The target is the bacterial protein OsmC.

Target sequence: MKIFYHTSATATGGRDGHTRVDDGSIGFDLVGFQNESGKVGTNPEQLFAMGYAACFDSAMNHVAPTLNLKPTKSSTTVGVGIGQKPDGAFGLDLDITITVEGLSLEDAKTLINKAHEVCPYSNATRGNVDVRLHVNVIQSFDL

Starting binder sequence: SMKLTKEQKEFLKSLDEEGLEAVKDAMLIGVTRMSVEQGGDVTEEEQQEFFDAMLNAMPKAAKQ

Here is the predicted structure of the unmutated complex.
Amino acid sequence: MKIFYHTSATATGGRDGHTRVDDGSIGFDLVGFQNESGKVGTNPEQLFAMGYAACFDSAMNHVAPTLNLKPTKSSTTVGVGIGQKPDGAFGLDLDITITVEGLSLEDAKTLINKAHEVCPYSNATRGNVDVRLHVNVIQSFDL
Amino acid sequence: SMKLTKEQKEFLKSLDEEGLEAVKDAMLIGVTRMSVEQGGDVTEEEQQEFFDAMLNAMPKAAKQ
């Protein structure tokens, strides 16, 4: 595999700490999901969801023209569950919800399945994490 | 395709391009949220119900 982009991030202080991109461009305070202080921050699951949603959306936009498909609107949502596996380790449980306008259901499924093949996060999770795809096509209305 | 009442059709025809686009955006957002909340695809009937509810909730000034 030929690498054409590299970046890094550093986290300190655990789930109530901080994480940042090492070039200094962006960083976030971390707040554990059980923290009731009202502190504003994010968590590793939210960061994963944002990264995957952006990645999948990018993959769809990349492959759509190669399939001669032109959705007029699209939305990608990644739902991230975290749980404990039978062996005591922690794992993720994922749902990807895609809603499009301007395609038939058949074409939307073709687009989504191709995006799932090329998306780096999809390839990183395949065979290891349960990832469920949900596809919605907005009905047209004729005036 | 969506079933339109006479009133809904007249309202939608009264919108300019931006207004019509906003209705389509609201459908995209609403159907997405519904799909996420129920953990599955949204049926055509569920979309129709959301669409009807959304249009009925719009301010009277916007419907005139």
């Amino acid at each position: 595999m030929k690498i054409f982009y590299h970046t890094s991030a550093t986290a300190t202080g655990g789930r109530d700490g901080h994480t940042r991109v090492d070039d200094g461009s962006i960083g976030f305070d971390l707040v554990g999901f059980q923290n009731e202080s009202g502190k504003v921050g994010t968590n590793p699951e939210q960061l994963f969801a944002m990264g995957y949603a952006a990645c999948f959306d990018s993959a769809m936009n990349h492959v759509a023209p190669t399939l001669n498909l032109k959705p007029t609107k699209s939305s990608t949502t990644v739902g991230v569950g975290i749980g404990q596996k039978p062996d005591g380790a922690f794992g993720l449980d994922l749902d990807i919800t895609i809603t499009v306008e301007g395609l038939s259901l058949e074409d939307a499924k073709t687009l989504i399945n191709k995006a799932h093949e090329v998306c780096p996060y999809s390839n990183a999770t395949r065979g290891n994490v349960d990832v469920r795809l949900h596809v919605n096509v907005i009905q047209s209305f004729d005036l | 395709s969506m079933k339109l009442t006479k009133e809904q059709k007249e309202f939608l025809k009264s919108l300019d391009e931006e207004g019509l686009e906003a209705v389509k955006d609201a459908m995209l957002i609403g159907v997405t949220r519904m799909s996420v909340e129920q953990g599955g695809d949204v049926t055509e009937e569920e979309q129709q119900e959301f669409f009807d509810a959304m249009l009925n909730a719009m301010p009277k000034a916007a419907k005139q």

All structures and binding outcomes here were computed by a prediction model, and none was measured experimentally.

The first candidate put isoleucine in place of the binder's Met2, which lay against target Gln139 and Phe141, and histidine in place of Lys24, which touched target Lys73, Glu101 and Phe141. Predicted affinity was essentially unchanged, so the starting design remained the reference, the best binder so far. Both new residues kept those contacts, and His24 added a hydrogen bond to Glu101, with no net benefit.

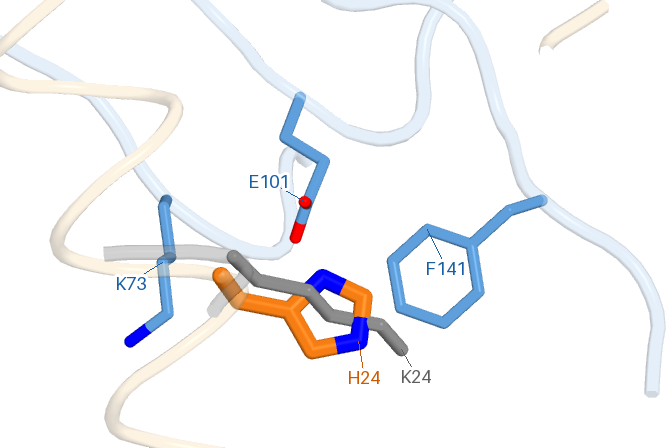
Histidine in place of Lys24 near target Lys73, Glu101 and Phe141, with the old side chain gray, the new one orange and target residues blue. Each close-up shows one of several predicted models, with close polar atoms joined by dashes; the text counts only contacts that most of the models share.

Next came methionine in place of Phe51, which rested on the target's Phe141 from the binder's third helix. This candidate came out behind in the prediction. Met51 hardly reached Phe141, and binder Met2 and Lys24 lost contact with it too, suggesting that the aromatic ring helped organize the cluster around that residue.

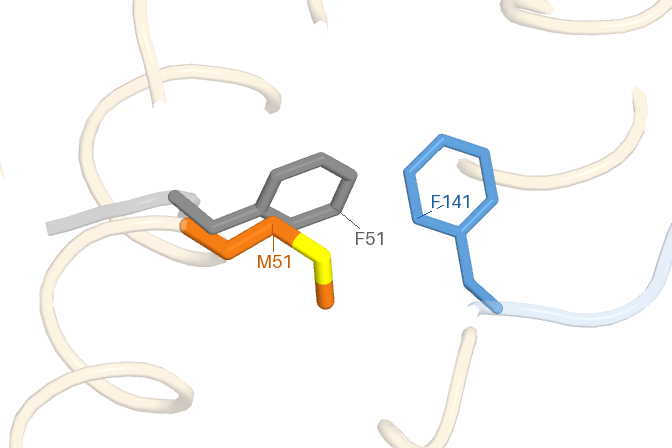
Methionine in place of Phe51, with target Phe141.

Val42, in a binder loop, lay against target Asn136 and hydrogen-bonded to it through its backbone. With arginine in its place, predicted affinity was lower. The backbone bond survived, but the side-chain contact disappeared, as did that of binder Val31 with target Thr99. A long, charged side chain may fit poorly here.

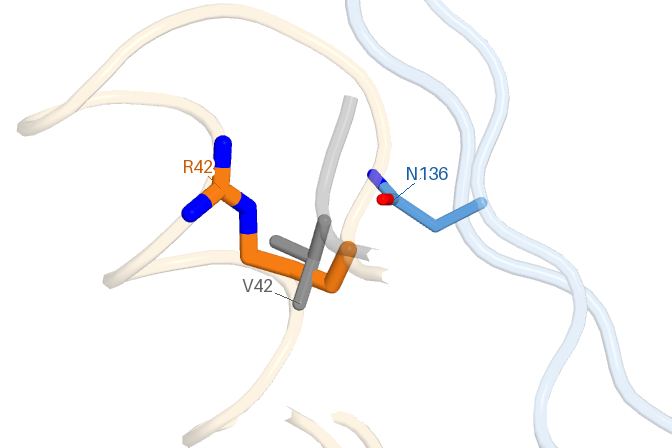
Arginine in place of Val42, with target Asn136.

Another candidate had threonine in place of Met2, whose backbone paired with that of target Ser140, and asparagine in place of Glu44, which touched target Gln139 and made a backbone hydrogen bond to it. It fell behind in the prediction. Asn44 preserved its contacts, while Thr2 gained a bond to Ser140 but no longer lay against Gln139. Reduced nonpolar cover may have mattered, though either replacement could be responsible.

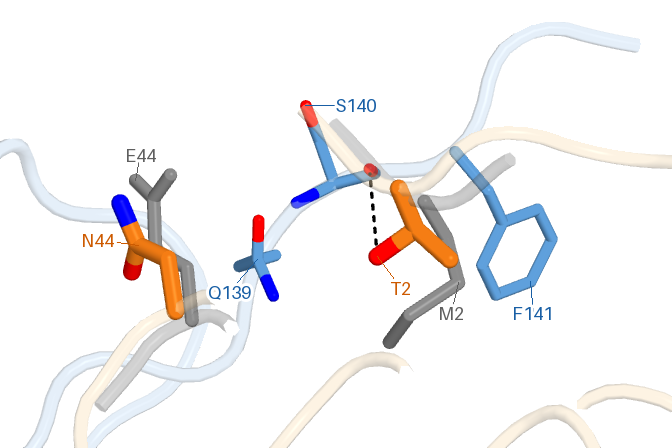
Threonine in place of Met2 and asparagine in place of Glu44, with target Gln139, Ser140 and Phe141.

On the binder's second helix, Thr32 hydrogen-bonded to target Thr99, and Val36 sat against target Thr77 and Thr97. Arginine in place of Thr32 and tyrosine in place of Val36 gave a far lower predicted affinity. Arg32 only grazed the target, Tyr36 found no lasting partner, and binder Leu28 and Val31 also lost contacts. The bulky pair probably could not fit where the helix ran close to the target's strands.

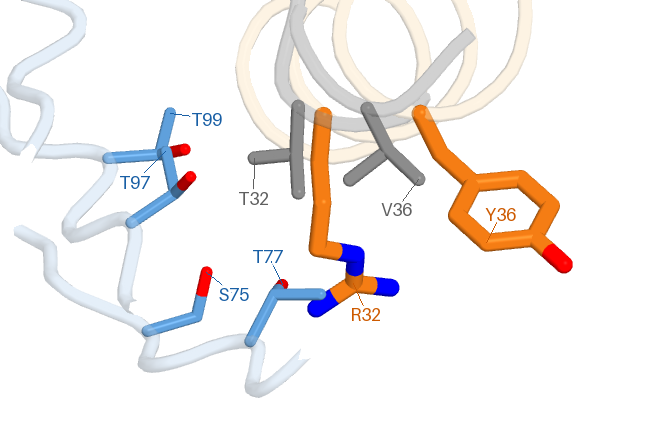
Arginine in place of Thr32 and tyrosine in place of Val36, with target Ser75, Thr77, Thr97 and Thr99.

Lysine in place of Ser1, which brushed target Gln139 and Ser140, was paired with proline in place of Ser35, which hydrogen-bonded to target Asn136. The prediction put this candidate behind. Lys1 formed a salt bridge with target Asp142, but Pro35 made no stable contact and neighboring Val36 left both its threonines. Proline lacks a backbone amide hydrogen and may have distorted the helix.

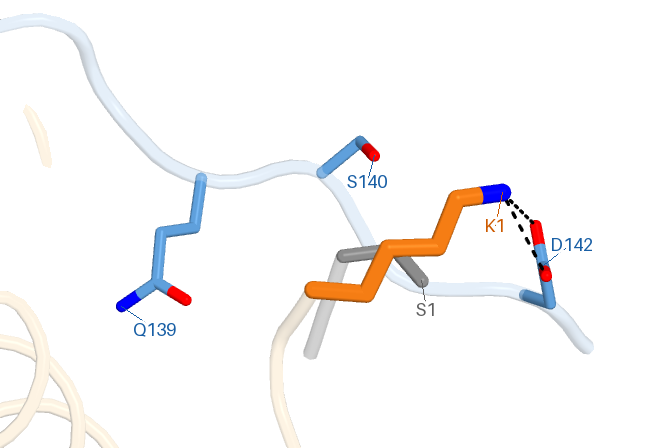
Lysine in place of Ser1, with target Gln139, Ser140 and Asp142.

Glycine in place of Lys24, the neighbor of target Lys73, Glu101 and Phe141, came with asparagine in place of Gln47, which hydrogen-bonded to the backbone of target Val137 and Gln139. Predicted affinity held about level. Gly24 made little contact and Asn47 kept only the Val137 bond, while binder Met27 and Leu28 settled against target Ile138. These contacts may have compensated, and the lysine appeared dispensable.

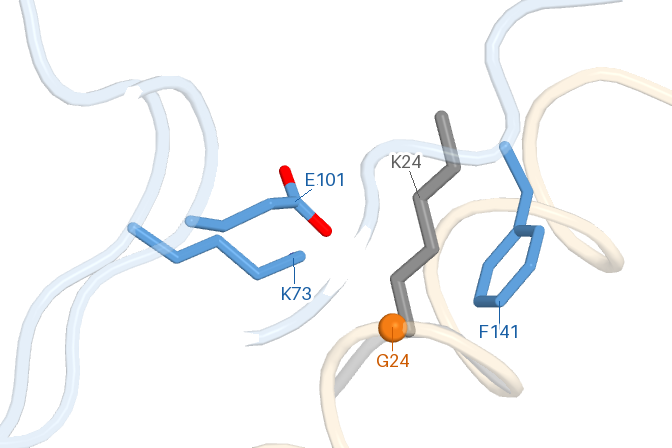
Glycine in place of Lys24, with target Lys73, Glu101 and Phe141.

Binder Leu20 touched target Phe141 and Leu143, and Leu28 lay across target Lys73, Ser74, Ser75 and Thr99. Methionine in place of Leu20 and lysine in place of Leu28 came out about even in the prediction. Met20 retained only Phe141, and Lys28 merely skimmed the surface. Leucine may have been contributing little on that polar patch.

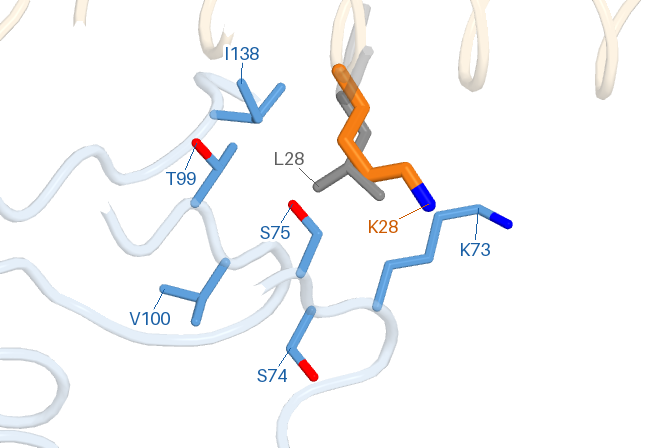
Lysine in place of Leu28, with target Lys73, Ser74, Ser75, Thr99, Val100 and Ile138.

Alanine in place of Thr32 was then tested alone, at the site of the hydrogen bond to target Thr99. Predicted affinity was lower. Ala32 scarcely met the target, and binder Val36 slipped off target Thr97. The threonine's hydroxyl and compact shape probably helped seat this stretch of helix.

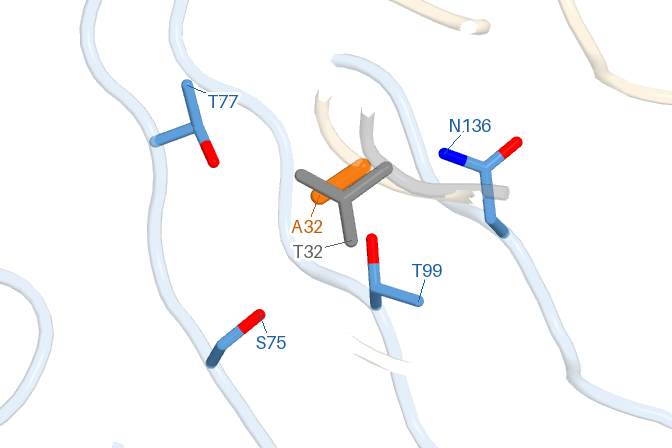
Alanine in place of Thr32, with target Ser75, Thr77, Thr99 and Asn136.

The next candidate used valine in place of Glu21, which formed a salt bridge with target Lys73, and threonine in place of Gln47, which bonded to the target backbone. It came out behind in the prediction. Both interactions were lost, along with the bond from binder Glu44 to target Gln139. Threonine was probably too short to reach the backbone as glutamine and asparagine had, although its effect was not isolated.

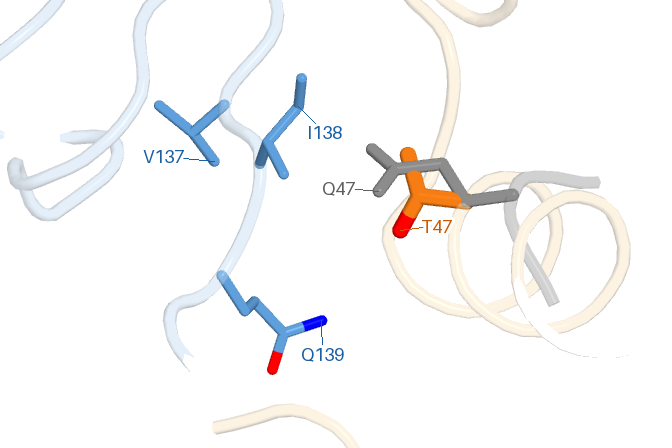
Threonine in place of Gln47, with target Val137, Ile138 and Gln139.

Glutamine in place of Glu44 removed a charge from the binder residue beside target Gln139. Predicted affinity hardly moved. Gln44 kept both the contact and the backbone hydrogen bond, so the charge seemed unnecessary.

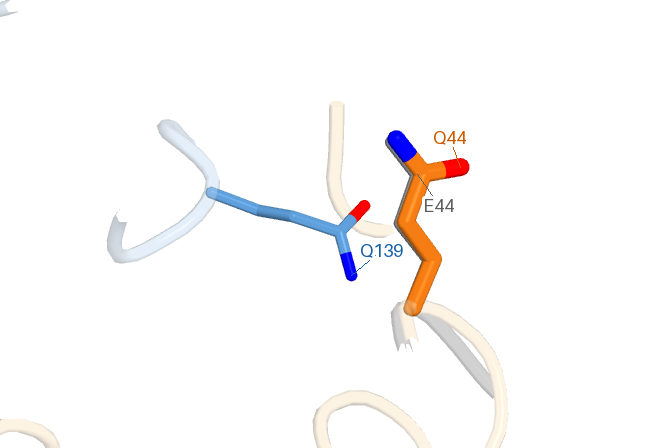
Glutamine in place of Glu44, with target Gln139.

Aspartate in place of Lys24, near target Glu101 and Phe141, was combined with alanine in place of Val36, which covered target Thr77 and Thr97. This lowered predicted affinity. Asp24 lost Phe141 and brought a negative charge close to Glu101, while Ala36 fell almost out of reach of the threonines. Since glycine had been tolerated at position 24, repulsion or the smaller residue at 36 seemed likelier causes than losing the lysine.

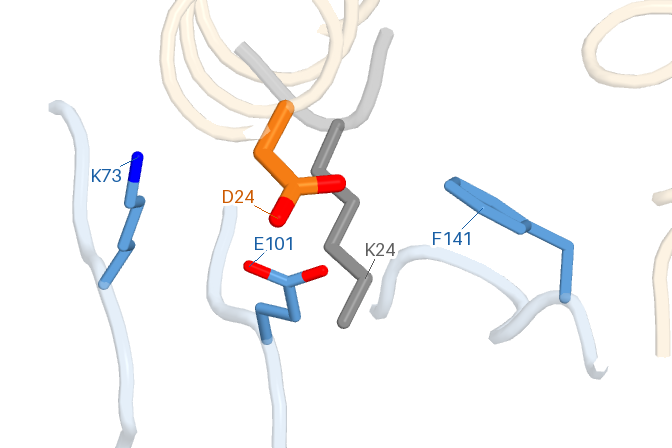
Aspartate in place of Lys24, with target Lys73, Glu101 and Phe141.

Histidine in place of Leu28 changed the residue spanning target Lys73, Ser74, Ser75 and Thr99. Predicted affinity was higher, and this candidate became the reference. His28 kept those contacts and added hydrogen bonds to target Ser75 and Glu101. Its ring probably suited the patch by covering it while also satisfying polar groups, which neither leucine nor lysine had done. The gain came despite the loss of the salt bridge from binder Glu21 to Lys73.

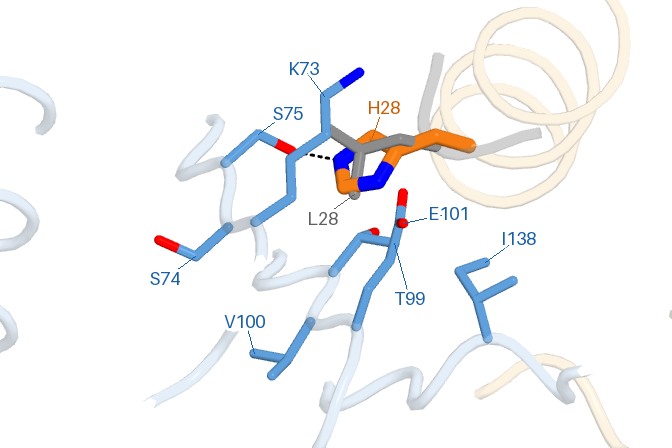
Histidine in place of Leu28, with target Lys73, Ser74, Ser75, Thr99, Val100, Glu101 and Ile138.

Gln8, on the binder's first helix, had no persistent contact with the target. Asparagine in its place left predicted affinity about the same. Asn8 also stayed clear of the interface, which likely explains the indifference.

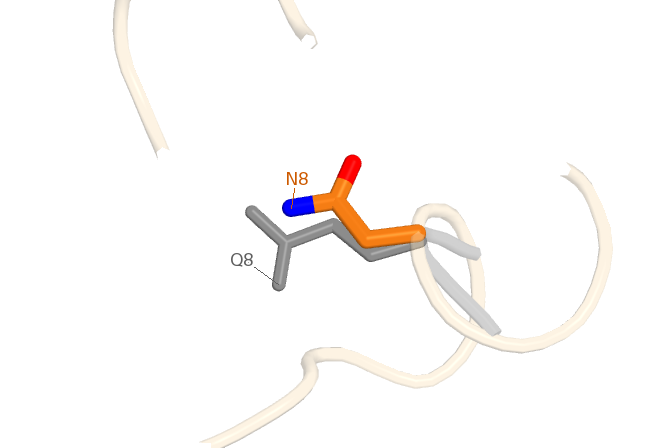
Asparagine in place of Gln8, with no target residue near enough to draw.

Methionine in place of Leu4 altered a binder loop residue lying against target Phe141. The candidate drew level with the reference in the prediction. Met4 kept that contact and also reached target Leu143, so either nonpolar side chain seemed adequate.

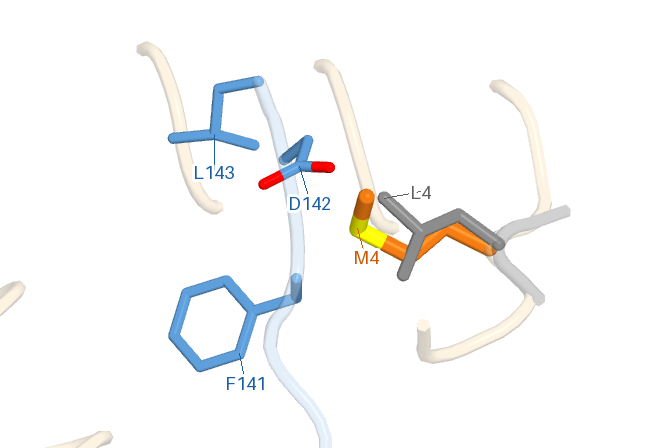
Methionine in place of Leu4, with target Phe141, Asp142 and Leu143.

Aspartate in place of Thr32, the partner of target Thr99, was tried with alanine in place of Val42, beside target Asn136. The pair came out far behind in the prediction. Asp32 hydrogen-bonded to target Ser75, Thr77 and Thr99, and Ala42 kept only its backbone bond, while binder Val36 again lost target Thr97. The new bonds may not have repaid the cost of stripping water from a carboxylate, though the alanine could share the blame.

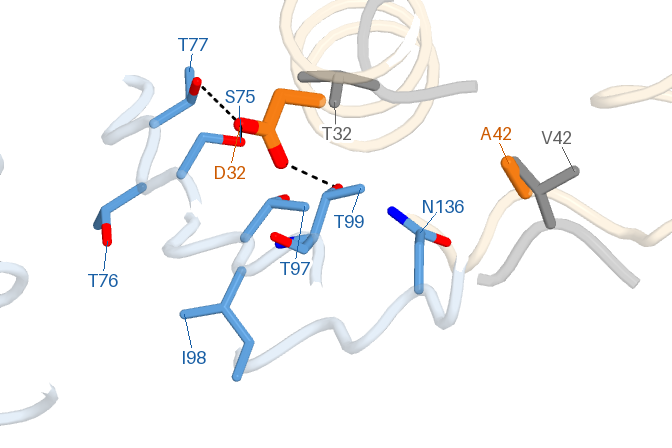
Aspartate in place of Thr32 and alanine in place of Val42, with target Ser75, Thr76, Thr77, Thr97, Ile98, Thr99 and Asn136.

Binder Ile29 made no lasting target contact, and Asp41, in a loop, hydrogen-bonded to the backbone of target Val135. With glutamate in place of Ile29 and proline in place of Asp41, the candidate came out ahead in the prediction and became the reference. Glu29 stayed off the target, Pro41 only brushed target His134, Val135 and Asn136, and binder Val42 lost its side-chain contact with Asn136. The contacts did not explain the gain. Proline may have stiffened the loop, or glutamate may have suited an exposed helix position.

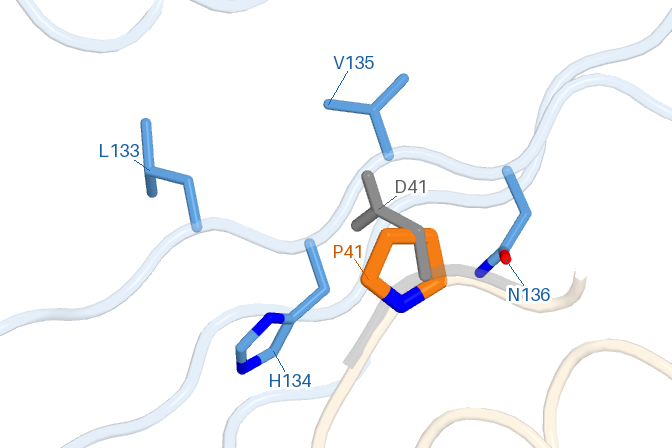
Proline in place of Asp41, with target Leu133, His134, Val135 and Asn136.

In this reference, binder Lys24 touched only target Phe141. Arginine in its place made no clear difference to predicted affinity. Arg24 held the same contact and binder Val23 joined it, consistent with a tolerant position.

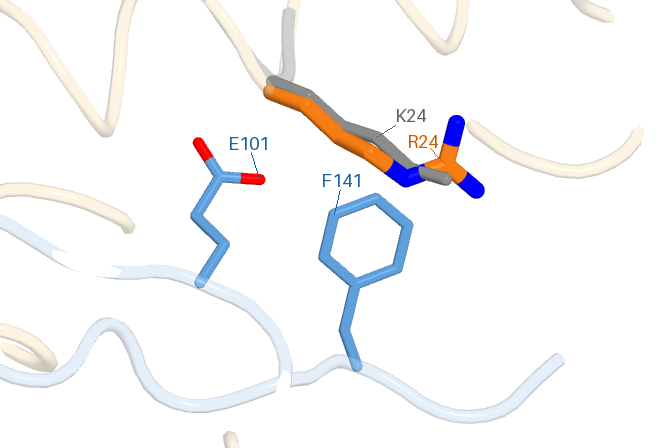
Arginine in place of Lys24, with target Glu101 and Phe141.

Isoleucine in place of Met2, against target Gln139 and Phe141, returned alongside valine in place of Thr32, which bonded to target Thr99. Predicted affinity was lower. Ile2 kept its contacts, and Val32 touched Thr99 without a hydrogen bond. Binder His28 lost its bond to target Glu101, and Val36 left both threonines. Isoleucine had been tolerated in an earlier pair, so the missing hydroxyl at position 32 was the likelier cause.

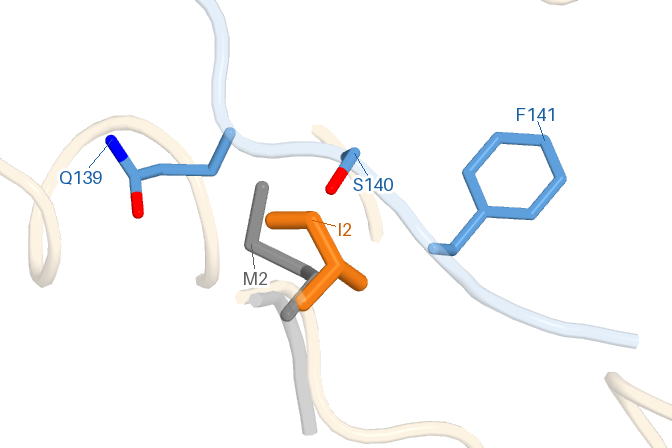
Isoleucine in place of Met2, with target Gln139, Ser140 and Phe141.

The best design carried histidine in place of Leu28, glutamate in place of Ile29 and proline in place of Asp41. Its predicted affinity was far higher than that of the starting design, and its interface was modelled with confidence.

Final binder sequence: SMKLTKEQKEFLKSLDEEGLEAVKDAMHEGVTRMSVEQGGPVTEEEQQEFFDAMLNAMPKAAKQ

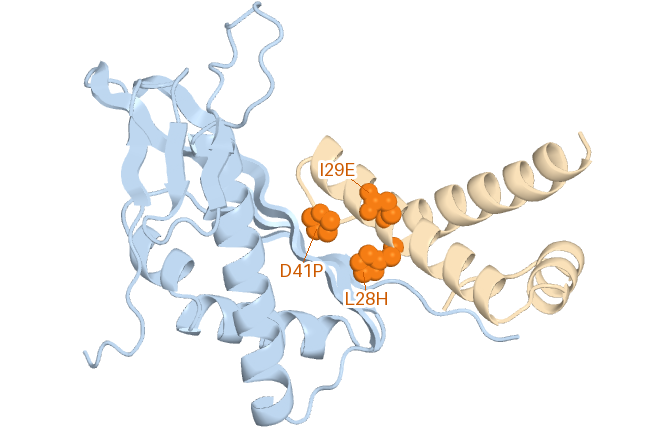
The final complex, with the target pale blue, the binder pale orange and the side chains that differ from the start as orange spheres.

Against this target, the predictions favored a nonpolar cluster around Phe141 and Leu143, built from binder positions 2, 4, 12, 20 and 51, with phenylalanine preferred over methionine at 51. Along the target's strands, they favored histidine at binder position 28 for Ser75 and Glu101, threonine at 32 for Thr99, serine at 35 for Asn136 and valine at 36 for Thr77 and Thr97. The target's stretch from Asn136 to Ser140 was held by backbone hydrogen bonds from binder positions 2, 42 and 44, and by an amide side chain at 47. Glutamate at 29 and proline at 41 were favored as a pair.

The predictions argued against every replacement tried for binder Thr32, and against arginine at 42. Candidates with proline at 35, a much larger or smaller residue at 36, threonine at 47 or a negative charge at 24 also fell behind, though always alongside another replacement. Extra hydrogen bonds alone did not ensure higher predicted affinity, and seemed most useful when the side chain also fitted the surface.